The target was a metal-dependent hydrolase from Chloroflexota.

Target sequence: MVPSVEDRTRWIERLARFPEELTARVAGLTPAQLDCRVAGDPWTIAQIVHHCADSHMNSFIRLKLVLTEATPPLKAYDQDAWARMADERAAPIDASLTILRGLHARWVTIFRNVADDEWQKTGIHSESGPMSVVDLLAGYADHCDEHLAQIDRIKAAPDFV

Starting minibinder: DDDGSPYPFLMRVRLRNPDDGGDPIDVTHYVLFRSRRVDGELVSEYRLDLDGLDDAVAALLRANADAVFATFRRAFA

Predicted complex (target, then binder):
Amino acid sequence: MVPSVEDRTRWIERLARFPEELTARVAGLTPAQLDCRVAGDPWTIAQIVHHCADSHMNSFIRLKLVLTEATPPLKAYDQDAWARMADERAAPIDASLTILRGLHARWVTIFRNVADDEWQKTGIHSESGPMSVVDLLAGYADHCDEHLAQIDRIKAAPDFV
Amino acid sequence: DDDGSPYPFLMRVRLRNPDDGGDPIDVTHYVLFRSRRVDGELVSEYRLDLDGLDDAVAALLRANADAVFATFRRAFA
């Protein structure tokens, strides 16, 4: 199904705003706060920031594959395994914020230029099956907002330092 | 409240067979998604589209809704 102009515009604006909104939420946090693990969440704020960069790099590539290939395979990945890697645990969050600023600018440019007959182009995700261009837009607009809300919940937790 | 109509994601989900020892059942079905901004806060809504399904299929999906939503979240990790 081709998404309405209103829905596309709203979802694209969520992607466009995300790097700034993420930056604002983590601005001024100390290293102890960034590395703080609260009850009920397996990830620290630093890990969430790095995950967003990794996830959105992966989704950016999925979008290019879907737009340039016929029904390409789209590999699932294990986000918890990636969160345990050294860069997601120990790298400065500014590295991932820098990635997101550049990545989202290019990502939004692609979505703003998707032709009407391209929105239903589809790849096959190894776990969930079909994944179209419109699914990538709507799904990652939601992904942005869910992780912003996750950070807000961590900051509000009684055991947050 | 002009957040638009719910968006249907088509999801393949592998469900545990309710018959003991049976093979897993692959079901491809729609998950309806809508985000709304309520008092400046984003609220996401997910539900299964069960309209027009056979009662046994609808019951199986309803019983496994958490697995369906978890599959959605992994796909858009």

All structures and binding effects described here were predicted by computation, not measured.

The D54E mutant left predicted binding essentially unchanged. Neither acid made steady contact with the target from this binder loop, so the extra methylene presumably had little to act on. D54 was retained.

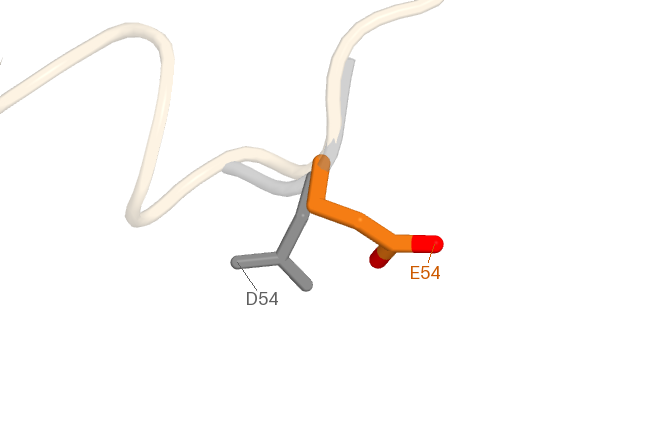
D54E, with the old side chain in gray and the new in orange; target residues, blue in these close-ups, are too distant to appear here. Throughout, dashed lines are the polar contacts of just the one model drawn; the text counts only contacts that most of the models share.

D3W+R73H was predicted to weaken binding, and no reliable bound arrangement emerged. The binder's loop residue D3 had only grazed target R10, while R73, in its helix, had no stable contact. Such sparse contacts did not explain the loss or show which mutation caused it.

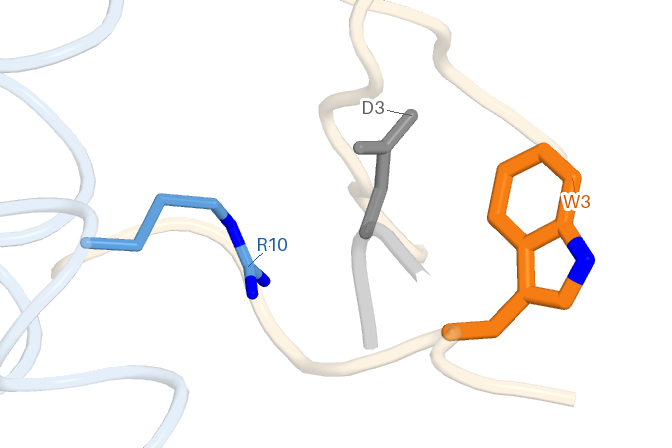
D3W near target R10, with the mutant overlaid on the parent's pose.

With P8E, predicted binding was reduced and the binder's placement became uncertain. P8, in the first strand, had just brushed target D135. Glutamate may have been unwelcome near that acid, or the strand may have needed proline's rigidity.

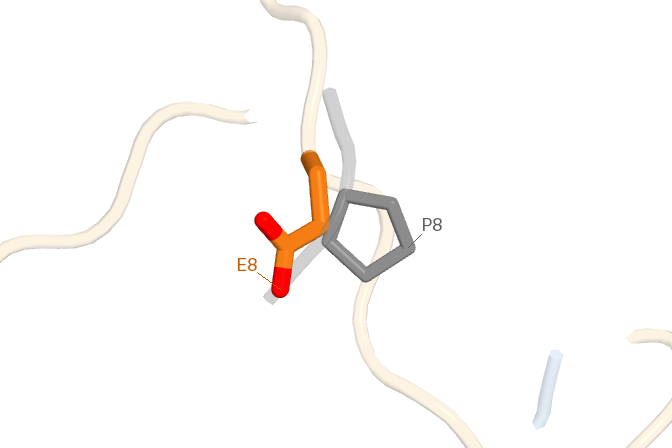
P8E overlaid on the parent's pose, with no target residue close enough to show.

M11Q was predicted to diminish binding, leaving no dependable model of the complex. The binder's M11 had rested against target S128 from the first strand. Glutamine is similar in length but polar, so it may have been a poor substitute in that packing.

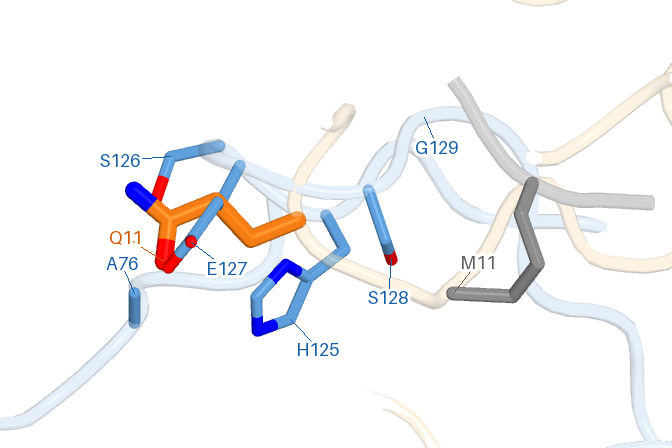
M11Q overlaid on the parent's pose, beside target A76 and H125 through G129.

Predicted binding also fell for Y7N+M11L, again without a clear pose. In the binder's first strand, Y7 had packed against target W11, V134, D135 and A138 and hydrogen-bonded to both the side chain and backbone of D135. Asparagine probably could not span that patch, although the change to the methionine beside target S128 could also have contributed.

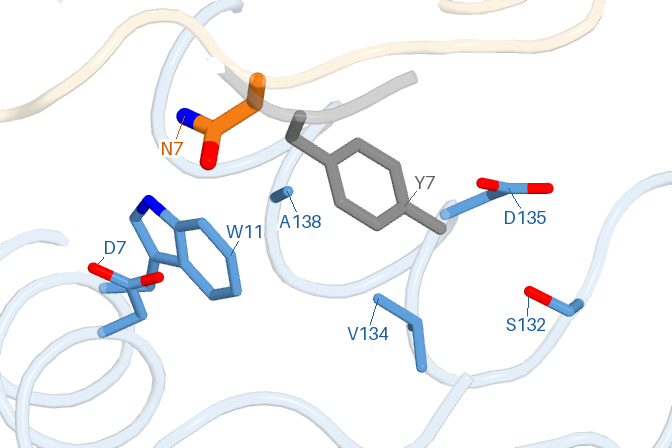
Y7N with target D7, W11, S132, V134, D135 and A138.

G4A+S35N was predicted to strengthen binding and became the parent sequence. The binder's loop position 4 went from grazing target R10 to having no steady contact. In the second strand, S35 had scarcely reached target R14 and D142, whereas the longer N35 packed against and hydrogen-bonded to target E146. Binder L42 gained packing with target E146 and A149, while binder S44 and Y46 lost hydrogen bonds to D142 and E146, respectively. The asparagine looked the likelier contributor, but it was not tested alone.

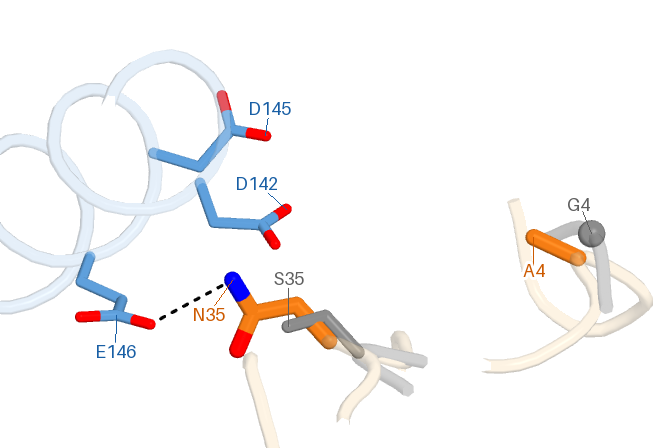
G4A+S35N with target D142, D145 and E146, the old binder overlaid on the new pose.

F33H improved predicted binding and was carried forward. In the binder's second strand, phenylalanine had simply leaned on target D142. Histidine kept that packing and added hydrogen bonds to target D142 and E146, while binder N35 gained packing and a hydrogen bond to the D142 backbone. A ring able to donate hydrogen bonds plausibly suited these carboxylates better than a hydrocarbon ring.

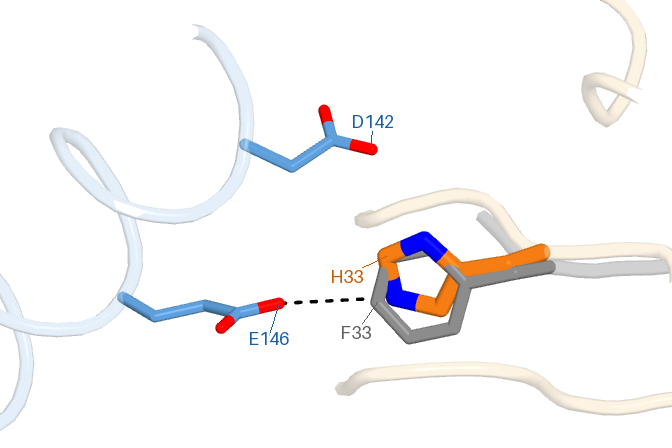
F33H beside target D142 and E146.

T71R was predicted to weaken binding, so it was dropped. This binder helix position switched from packing on target S128 to packing on E127, and binder M11 picked up contact with S128. Arginine formed no salt bridge with E127, so it may have brought a charge to the interface without adequate compensation.

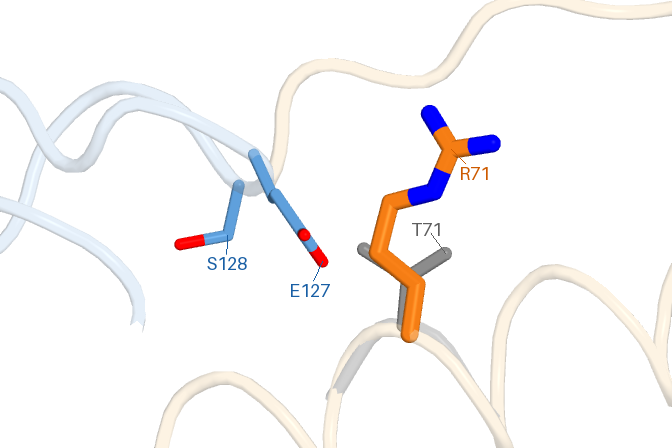
T71R beside target E127 and S128.

For L42F, predicted binding was sharply reduced, with no trustworthy pose. From the binder's third strand, leucine had fitted against target D145, E146 and A149. The larger, rigid ring probably crowded that helical surface.

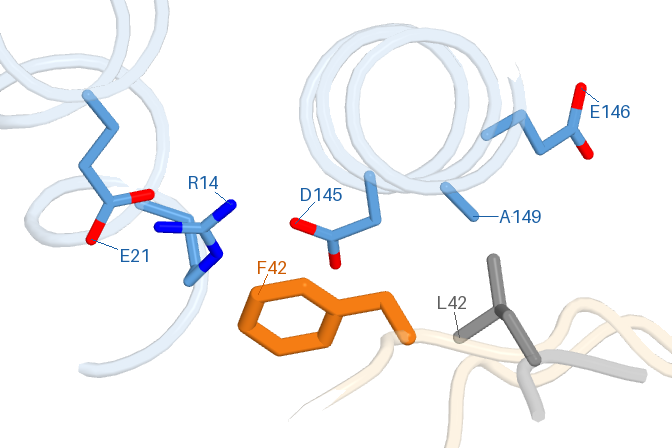
L42F among target R14, E21, D145, E146 and A149.

R12Q+T71L was predicted to boost binding, and both mutations entered the parent sequence. In the binder's first strand, Q12 preserved the backbone-to-backbone hydrogen bond with target S128 but lost arginine's packing on target G129. Binder N35 also lost its contacts with target D142. L71 shifted from target S128 to E127, as arginine had, so that shift alone could not explain either result. An uncharged side chain may have packed better there, though the benefit could not be separated from R12Q.

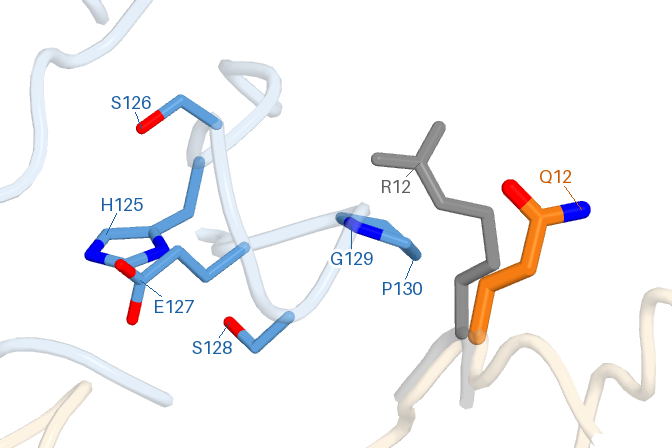
R12Q alongside target residues H125 through P130.

P6S reduced predicted binding and was discarded. Neither residue in this binder loop held a steady target contact, and binder N35 even regained packing on target D142. The contacts offered no explanation, but proline may have helped position the neighboring Y7.

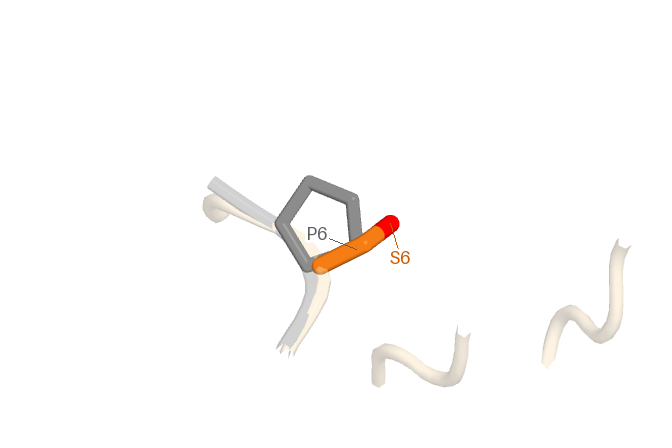
P6S, with no target residue near enough to draw.

Predicted binding was improved by L60V, which joined the parent sequence. Neither side chain made steady contact with the target from the binder's helix. Elsewhere, binder Y7 and N35 gained hydrogen bonds to the backbones of target D135 and D142, respectively, and binder V13 packed on target S128, while binder F9 lost target A138. The smaller valine may have subtly changed how the helix and strands settled together.

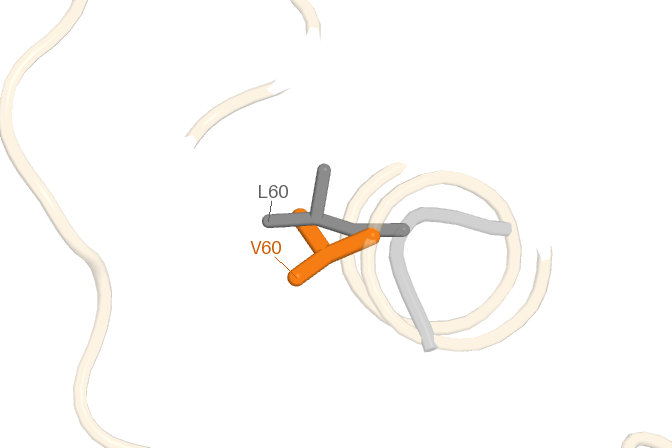
L60V, with no target residue in drawing range.

A75G was predicted to diminish binding greatly, and the complex could not be modelled with confidence. Near the end of the binder's helix, A75 had packed on target H125 and hydrogen-bonded through its backbone to target R62. Glycine removed the methyl group and probably loosened the helix.

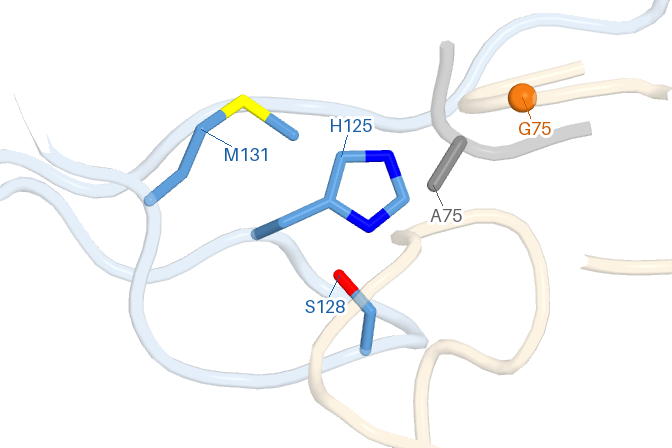
A75G overlaid on the parent's pose, near target H125, S128 and M131.

A75D likewise caused a large drop in predicted binding and gave no settled pose. Aspartate put a bigger, charged group where alanine had met target H125. Together with the glycine result, this suggested a snug site suited to a small, nonpolar helix former.

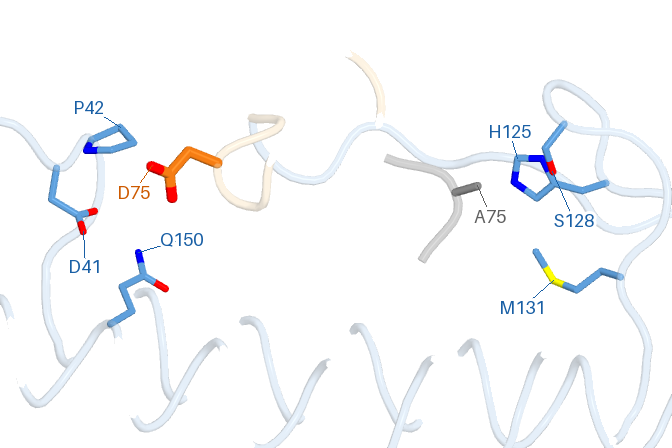
A75D overlaid on the parent's pose, amid target D41, P42, H125, S128, M131 and Q150.

Y7W+A77T was predicted to weaken binding substantially. Binder W7 reached target M1 and P3 and still hydrogen-bonded to D135, but lost tyrosine's packing on that residue and the bond to its backbone. At the binder's C-terminus, T77 kept alanine's packing on target Q79 and backbone bonds to target S55 and Y140, but lost the bond to target Y77. Binder F9 and M11 gained packing, while V13, F72 and A75 lost theirs around target H125 and S128. Extra bulk at either site may have unseated the binder, and neither mutation was kept.

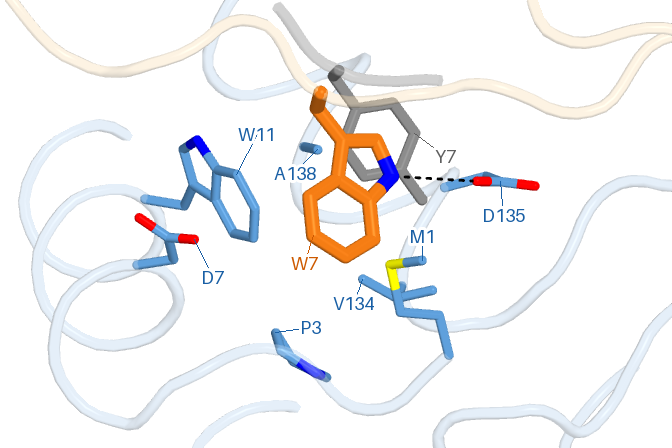
Y7W with target M1, P3, D7, W11, V134, D135 and A138.

Q12V strongly reduced predicted binding and was rejected. Like the glutamine in the parent sequence, valine bonded backbone-to-backbone with target S128 and packed on P130, so its own contacts did not explain the drop. However, binder Y7 and N35 lost their bonds to the target backbone, and binder V13 gave up target S128, although F9 and M11 gained packing. Branching close to the backbone, absent in arginine and glutamine, may have shifted the strand.

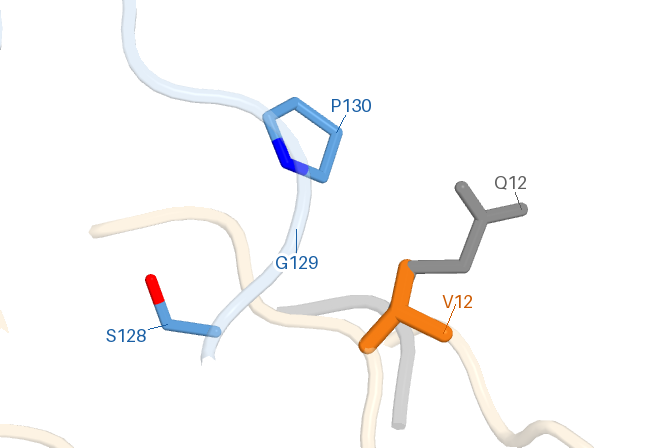
Q12V beside target S128, G129 and P130.

The best design overall carried G4A+R12Q+F33H+S35N+L60V+T71L. It had a confidently modelled interface and was predicted to bind far better than the starting minibinder.

Final sequence: DDDASPYPFLMQVRLRNPDDGGDPIDVTHYVLHRNRRVDGELVSEYRLDLDGLDDAVAAVLRANADAVFALFRRAFA

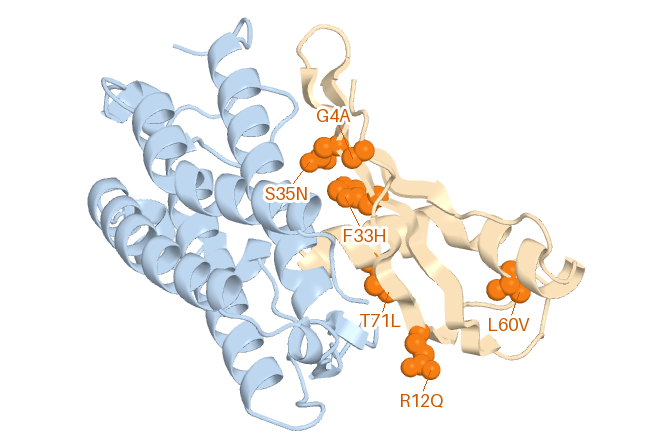
The final complex, with the target in pale blue, the binder in pale orange and side chains that differ from the start as orange spheres.

For this target, the predictions favored binder Y7 against the patch formed by target W11, V134, D135 and A138, and hydrogen-bond donors, H33 and N35, facing target D142 and E146, with a modestly sized L42 alongside. Around the target's 125–130 stretch, they favored an unbranched binder Q12 pairing through its backbone, uncharged L71 and a small A75, with binder R74 forming a salt bridge to target E127. Binder F76, packed on target M131, D135, G139 and Y140, was never varied, and the terminal A77 supplied backbone hydrogen bonds.

The predictions argued against an aromatic ring at binder position 42, arginine at 71, valine at 12, and glycine or aspartate at 75. They also favored keeping the binder's P6, P8 and M11, and leaving Y7 and A77 alone, though those two were only changed alongside other mutations. Positions away from the interface mattered too, with valine favored over leucine at binder position 60.